# Nanobody binding to a gammaproteobacterial transcriptional regulator

Target, a transcriptional regulator from Gammaproteobacteria: MDVQDHAALFKALSEPARLRIIHLLHRRGELCVCDLVEALELPQSAVSRHLAYLRHQRLVTARRAGTWMYYQLAPASPFAARLLDMIGGEADALPALCRDADRLASLAPRSCN

Starting nanobody, numbered sequentially: EVQLVESGGGLVQPGGSLRLSCAASGFTFLYYYMSWVRQAPGKGLEWVSYISFGGSITNYADSVKGRFTISRDNSKNTLYLQMNSLRAEDTASYYCARGVAVNGNGDVWGQGTLVTVSS

In silico complex, binder last:
């Protein structure tokens, strides 16, 4: 990876909404867009744009299961894997991320069917 | 060929300890969450624990929290499960799975290693 690739990763991670998405994906491993929208209390269009950006930067991957799109963290380099891991490890110290996690925990698990 | 091979199962008395290992090969271990999933005789799959890429994030089923510890050594491509204070209800085949397998959705699985907790 060169300096431009590293800079692109840091740019992708400099947005609060994307950090909140990454944190929730760490906690559950995989989530659908609907659960992210409810836990983050953001418009679906905003959540979808952030997920598309993360996917373009190869930080997440998506799979379709029936009518649902599911996202999970999917780093494409050792550097990206270490950055994602570090971000996840810091989350418990941040009240806003704890509030996101509490909202997520209050949601009923969705069926994969 | 992508492979996960578990080891370390056996017979142990209640209150005892075991350490399970899972040797990974054929893929870049650091790029994946790893999970332990168990299946008691005659029961369905029960997710036990997962661990993030570098190990900064771990999570456990309520039934094992405080007694089991997941860890990984990325330099050895190996996943571990330290099981302490074992109970009869921990008797199961334990499987290593690649990915977050909380809904049984790991994409690569090992053959399992049997743990029997009995007096």

All structures are computed rather than measured, so every effect on binding is a prediction.

## CDR1 and the CDR2 turn

The first trial makes Y31N+Y50F. Binder Tyr31 rests against target Ala76, Ser77 and Pro78, while Tyr50 hydrogen-bonds to the target backbone at His26 and Arg27. For the binder carrying both changes, predicted association is favored over the starting design, and it becomes the baseline. Asn31 keeps only the Ser77 contact, and Phe50 lies against target Arg28 and Gly29, a surface that may suit a ring without a hydroxyl.

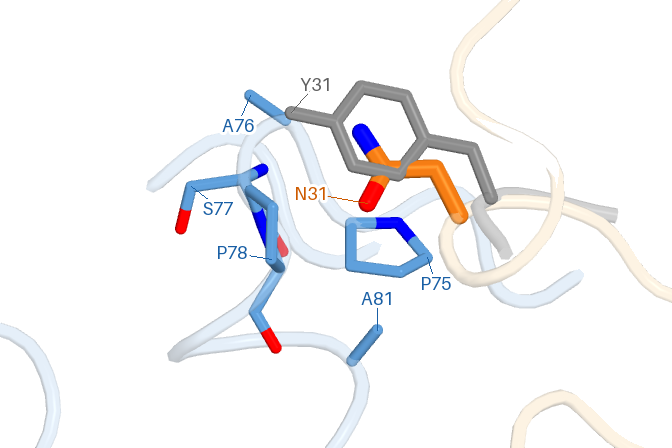
Y31N near target Ala76, Ser77 and Pro78, with the old side chain gray, the new one orange and target residues blue. Only one of the repeated predictions is pictured each time, with dashes for its possible hydrogen bonds; the description keeps to bonds found in a majority of the models.

G54I+G55L replaces two glycines beside target Asp85: Gly54 bonds to it through the backbone, and Gly55 grazes it. Engineered into the baseline, the pair greatly loosens predicted binding. No reliable pose emerges, possibly because the turn cannot accommodate both branched side chains.

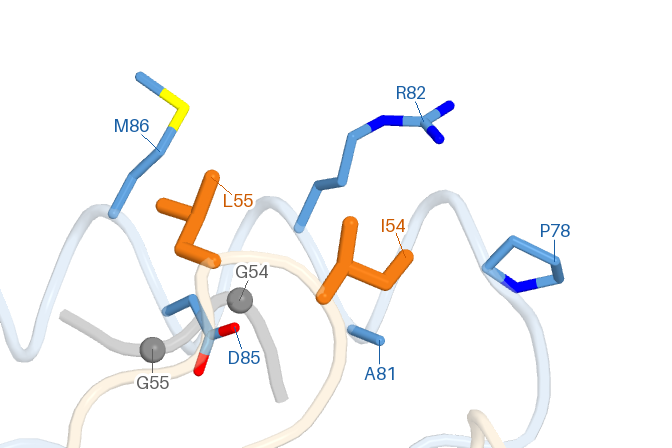
G54I+G55L near target Ala81, Arg82 and Asp85.

G54L+I57R alters the same Gly54 along with Ile57, which touches target His26 and Gly88. This variant is predicted to associate far more readily and becomes the baseline. Leu54 keeps the backbone bond and covers target Arg82 and Asp85. Arg57 hydrogen-bonds to target His26 and the Gly88 backbone and forms a salt bridge with Asp92. These gains plausibly outweigh its proximity to the positive target Arg27.

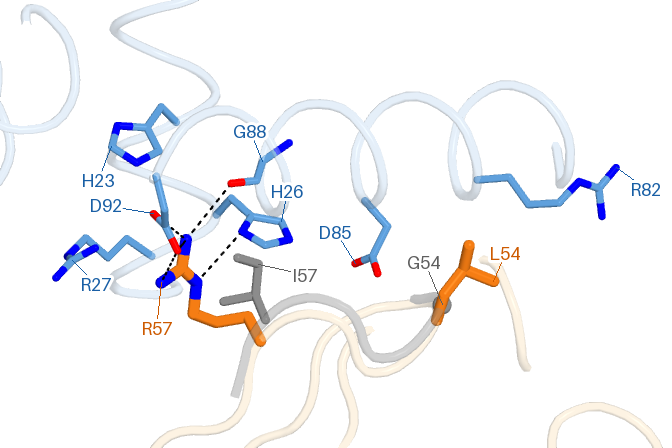
G54L+I57R among target His26, Arg82, Asp85 and Asp92.

F50L+S56M+V100L changes Phe50 and Val100, both against target Gly29, and Ser56, which hydrogen-bonds to target His26 and Asp85. In the model, the variant seems to bind much less strongly than the baseline. Leu100 adds contacts with target Glu30 and Gln72, but Leu50 finds no stable partner and Met56 lacks serine's side-chain bonds. Either loss could be responsible.

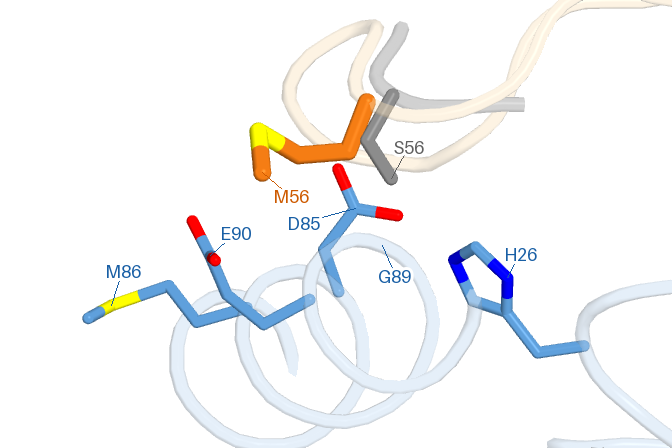
S56M near target His26, Asp85 and Gly89.

L30I+S52D alters Leu30, against target Pro78 and Arg82, and Ser52, which touches target His26 and hydrogen-bonds to Asp85. Next to the baseline, the variant is predicted to bind far worse. Ile30 retains only Pro78. Asp52 bonds to His26 but puts negative charge beside Asp85, and that repulsion may explain why binder Ser56 loses its Asp85 bonds.

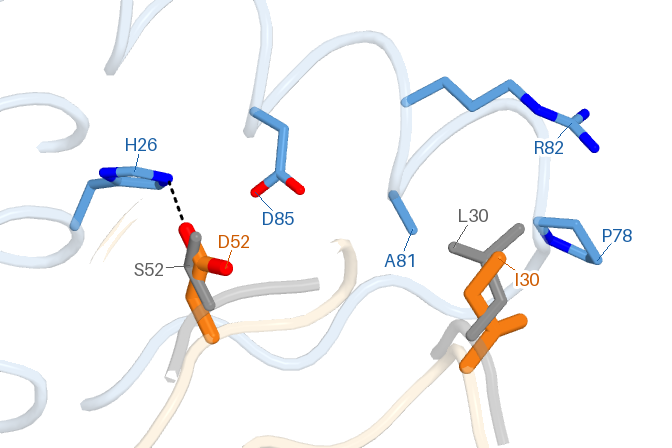
L30I+S52D near target His26, Pro78 and Asp85.

L54Y+R57K replaces Leu54, on target Arg82 and Asp85, and Arg57, the partner of target Asp92. For this binder, computed association is disfavored relative to the baseline. Tyr54 adds target Ala81, but Lys57 loses the salt bridge and hydrogen bonds while staying near target Arg27. Positive charge alone apparently cannot replace arginine's longer reach and multiple donors.

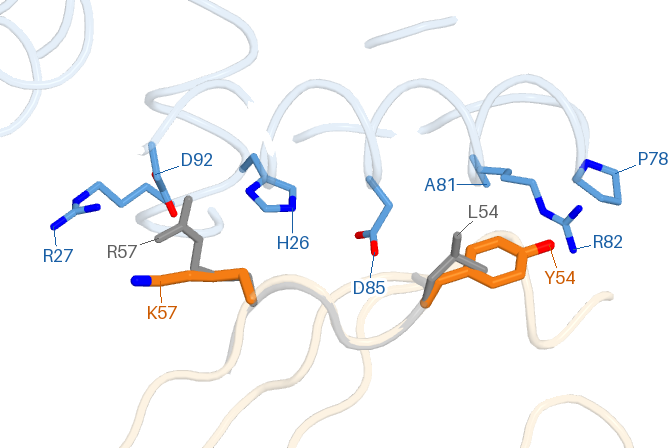
L54Y+R57K near target Arg27, Arg82 and Asp92.

G55H+S56R+R57N changes three consecutive residues that together face target His26, Asp85 and Asp92. Built into the baseline, they sharply weaken predicted binding. His55 gains a backbone bond to Asp85 and Arg56 pairs with target Glu90, but these probably cannot repay the lost serine hydroxyl bonds and Asp92 bridge.

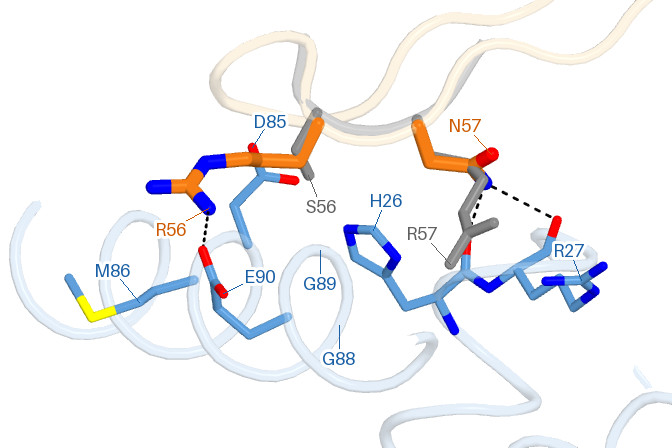
S56R+R57N near target His26, Asp85 and Glu90.

G55N+S56E+N103Y alters Gly55 and Ser56 beside target Asp85, plus Asn103, which brushes target Glu30 and Arg63. The variant is expected to associate much less readily than the baseline. Tyr103 meets Glu30 and Asn55 adds little. Glu56 trades serine's side-chain bonds for an acid beside Asp85, a likely penalty.

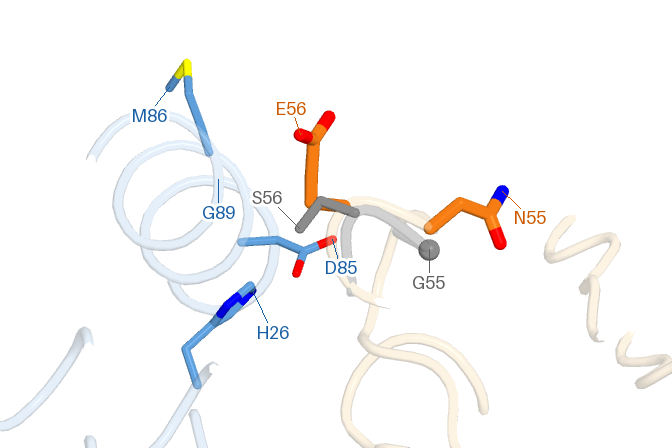
G55N+S56E near target His26 and Asp85.

## CDR3, CDR1 and neighboring CDR2 contacts

T28E+N59V+V100P changes Thr28, which skims target Pro78, Asn59, bonded to the target Arg27 backbone, and Val100, on target Gly29. The modeled variant seems to bind more strongly and is carried forward as the baseline. Val59 gives up the bond, but Glu28 settles against Pro78, Pro100 adds target Gln72, and binder Asn103 hydrogen-bonds to target Glu30. Proline may steady CDR3, although its contribution is not isolated.

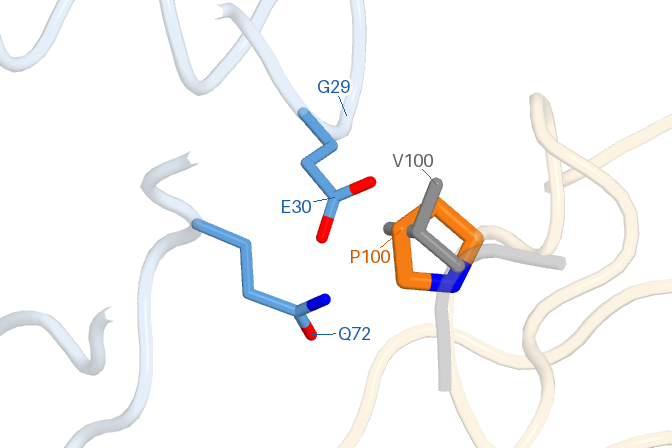
V100P beside target Gly29, Glu30 and Gln72.

L30I+G55F replaces Leu30, on target Pro78 and Arg82, and Gly55, at the edge of target Asp85. Compared with the baseline, predicted binding is far worse. Phe55 reaches target Gly89, while Ile30 holds no consistent contact. Isoleucine's branching may fit poorly, or the turn may need glycine's flexibility.

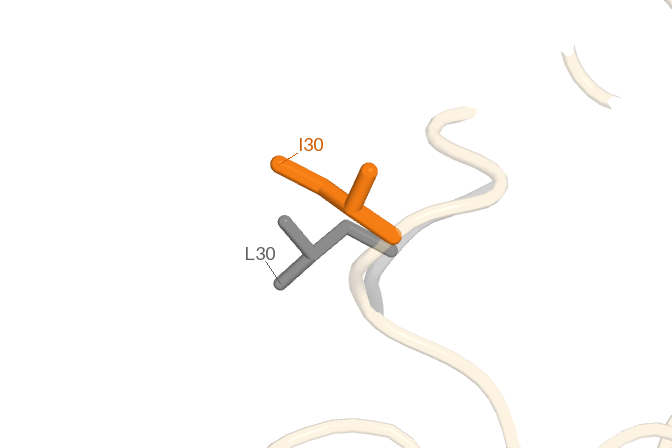
L30I, with the old binder superimposed on the new pose.

N31Y+R57E alters Asn31, on target Ser77, and Arg57, bonded to target His26, Gly88 and Asp92. For the binder carrying them, predicted association is disfavored relative to the baseline. Tyr31 regains its original contacts, but binder Glu28 leaves target Pro78 and Leu30 leaves target Arg82. Glu57 makes none of arginine's bonds, which probably contributes.

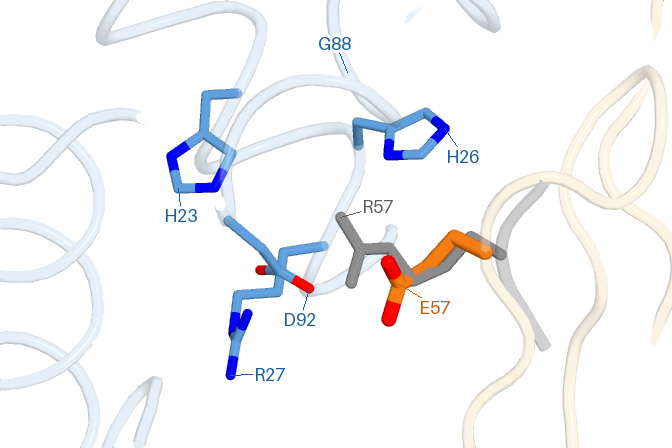
R57E near target His26, Arg27 and Asp92.

L30D+S52L changes Leu30, against target Pro78 and Arg82, and Ser52, bonded to target Asp85. Introduced into the baseline, the pair greatly loosens modeled binding. Asp30 only grazes target Ala81, Leu52 cannot supply the hydroxyl bond, and binder Tyr33 shifts from target His26 toward Leu25 and Leu73. Each site seems to receive the opposite of its preferred polarity.

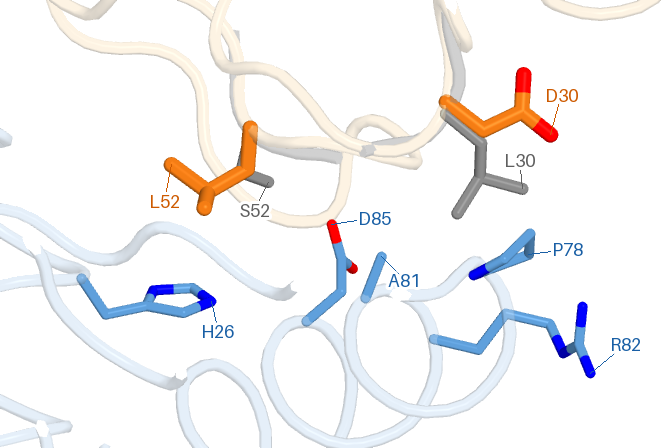
L30D+S52L near target His26, Ala81 and Asp85.

R57W+P100Y+N103D replaces Arg57, paired with target Asp92, Pro100, on target Gly29 and Gln72, and Asn103, bonded to target Glu30. The variant is predicted to associate far less readily than the baseline. Its placement is too uncertain for contacts to explain the result.

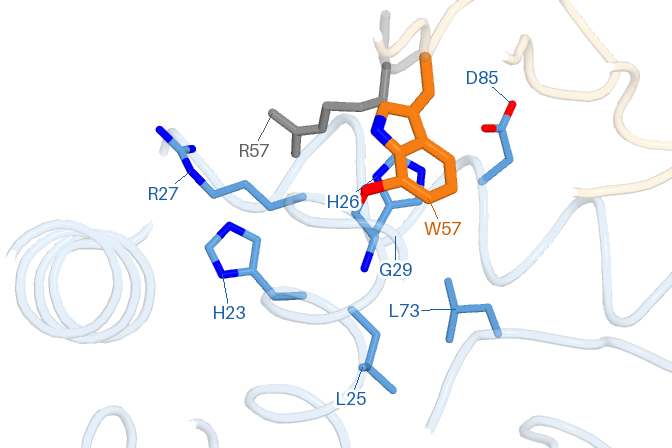
R57W near target His23, His26 and Arg27.

F53Y+R57N changes Phe53, nestled among target Leu73, Pro75, Ala81, Leu84 and Asp85, and Arg57, bridged to target Asp92. Computed binding appears much weaker than the baseline's. Tyr53 keeps the same neighbors, whereas Asn57 bonds to the target backbone at His26 and Arg27 but misses Asp92. The lost bridge and a hydroxyl in a largely nonpolar pocket could both be costly.

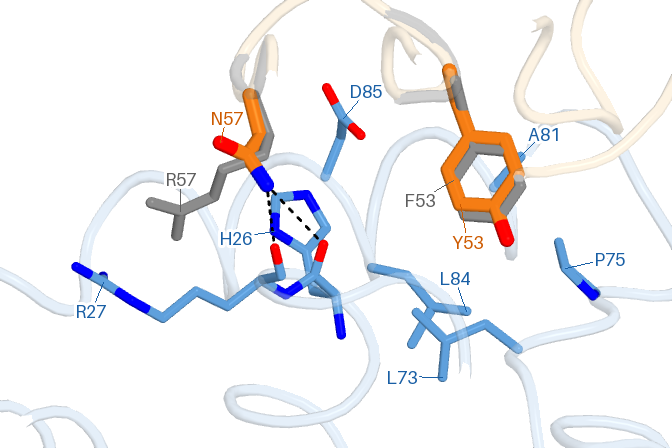
F53Y+R57N near target His26, Leu73 and Leu84.

S52N+P100Y enlarges Ser52, between target His26 and Asp85, and Pro100, on target Gly29 and Gln72. Next to the baseline, the variant is expected to bind far worse. No dependable pose results, so crowding at either site is only a conjecture.

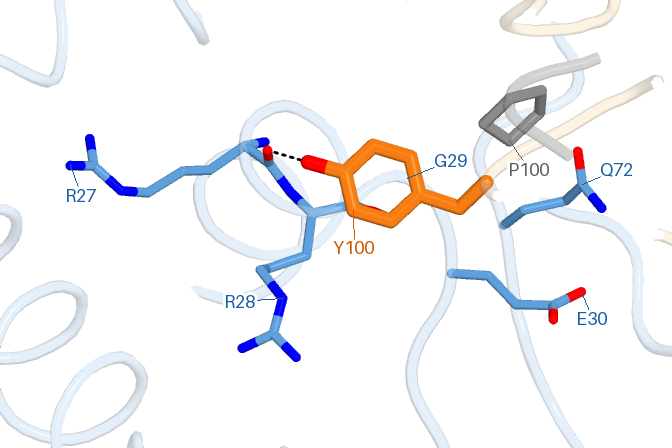
P100Y near target Gly29, Glu30 and Gln72.

S52K+N105W replaces Ser52, bonded to target Asp85, and Asn105, which bonds to target Glu30 and touches Arg63. For this binder, predicted association is strongly disfavored relative to the baseline. The complex is again poorly defined. Lysine complements Asp85 in charge but may be too long for the site.

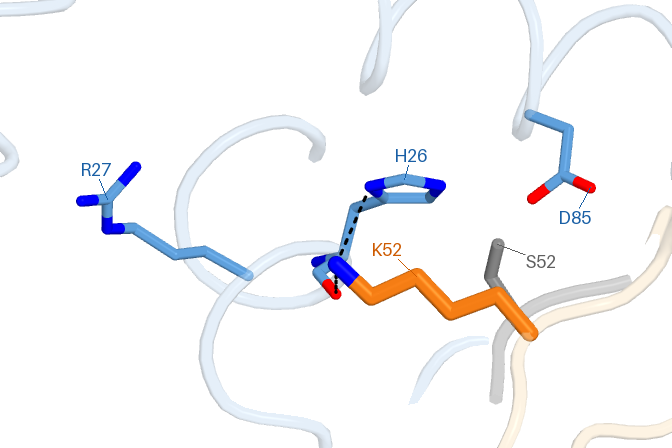
S52K near target His26, Arg27 and Asp85.

## Contacts along the target helices

F53Y+L54R alters Phe53 in its pocket and Leu54 on target Arg82 and Asp85. Engineered into the baseline, the changes markedly loosen predicted binding. Tyr53 loses target Leu73 and Leu84, and Arg54 brings positive charge beside Arg82. Shallower packing and repulsion are both plausible causes.

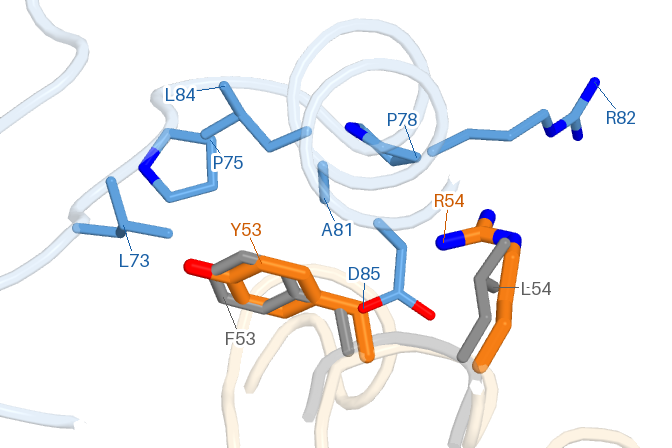
F53Y+L54R near target Leu73, Arg82 and Leu84.

N31Y+R57Y changes Asn31, on target Ser77, and Arg57, bonded to target His26, Gly88 and Asp92. The variant is computed to associate much less readily than the baseline. Tyr57 hydrogen-bonds to target Arg27 but loses arginine's bonds, and Tyr31 again spans target Ala76 to Pro78. Because N31Y+R57E costs less, tyrosine appears to suit position 57 less than glutamate does.

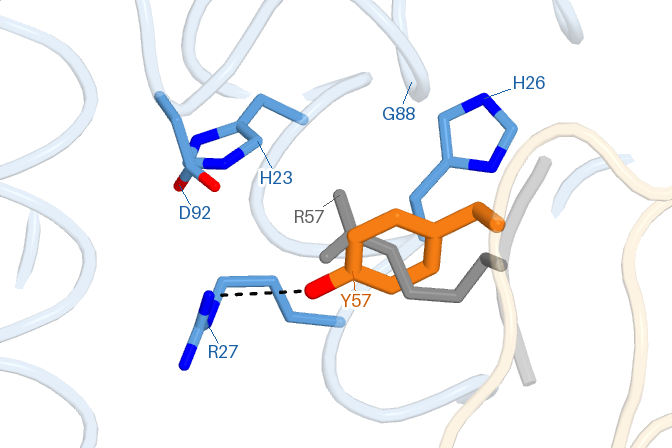
R57Y near target His26, Arg27 and Asp92.

L54F+R57Y replaces Leu54, on target Arg82 and Asp85, and Arg57, paired with target Asp92. The modeled variant seems to bind far less strongly than the baseline. Phe54 adds target Ala81 and Tyr57 adds target His23, but broader aromatic packing apparently cannot offset the missing polar bonds and reduced contact at binder Glu28 and Leu30.

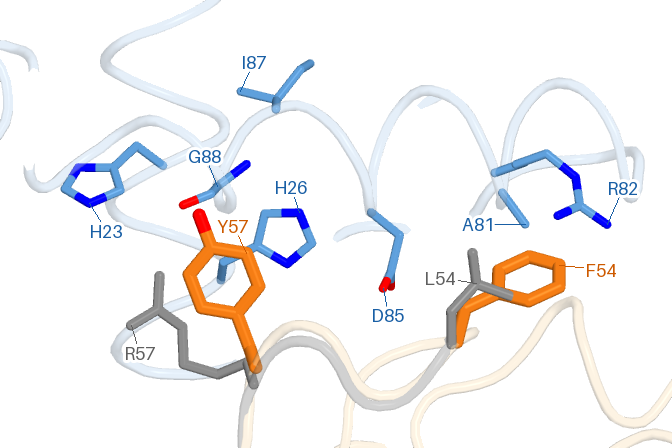
L54F+R57Y near target His23, His26, Ala81 and Arg82.

## What the predictions favor at this interface

The best design carries T28E+Y31N+Y50F+G54L+I57R+N59V+V100P. It has a confidently modeled interface and is predicted to bind far better than the starting nanobody.

Final sequence: EVQLVESGGGLVQPGGSLRLSCAASGFEFLNYYMSWVRQAPGKGLEWVSFISFLGSRTVYADSVKGRFTISRDNSKNTLYLQMNSLRAEDTASYYCARGPAVNGNGDVWGQGTLVTVSS

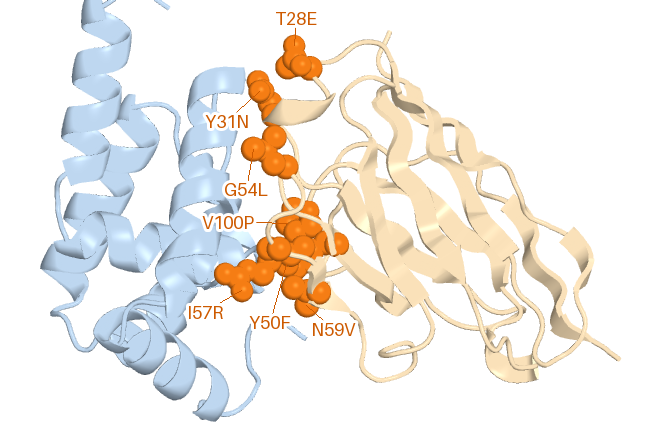
The final complex, with the target pale blue, the binder pale orange and changed side chains as orange spheres.

The predictions favor a CDR2 that grips target His26 and Asp85 through small hydroxyl side chains at binder positions 52 and 56, with arginine at 57 reaching target Asp92. Nonpolar packing surrounds this network: Phe53 in the pocket lined by target Leu73 and Leu84, Leu54 over target Arg82, and Phe50 against target Arg28 and Gly29. At the edges, the favored binder places Glu28, Leu30 and Asn31 around target Ser77 and Pro78, Pro100 against target Gln72, and Asn103 and Asn105 within bonding distance of target Glu30.

The models disfavor designs that enlarge binder Ser52, Gly55 or Ser56, or that replace Leu30, Phe53 or Arg57, even conservatively. They also disfavor an acid beside target Asp85 or a base beside target Arg82. Since every trial combines changes, these preferences are inferences, but added bulk repeatedly fails to compensate for lost hydrogen bonds in CDR2.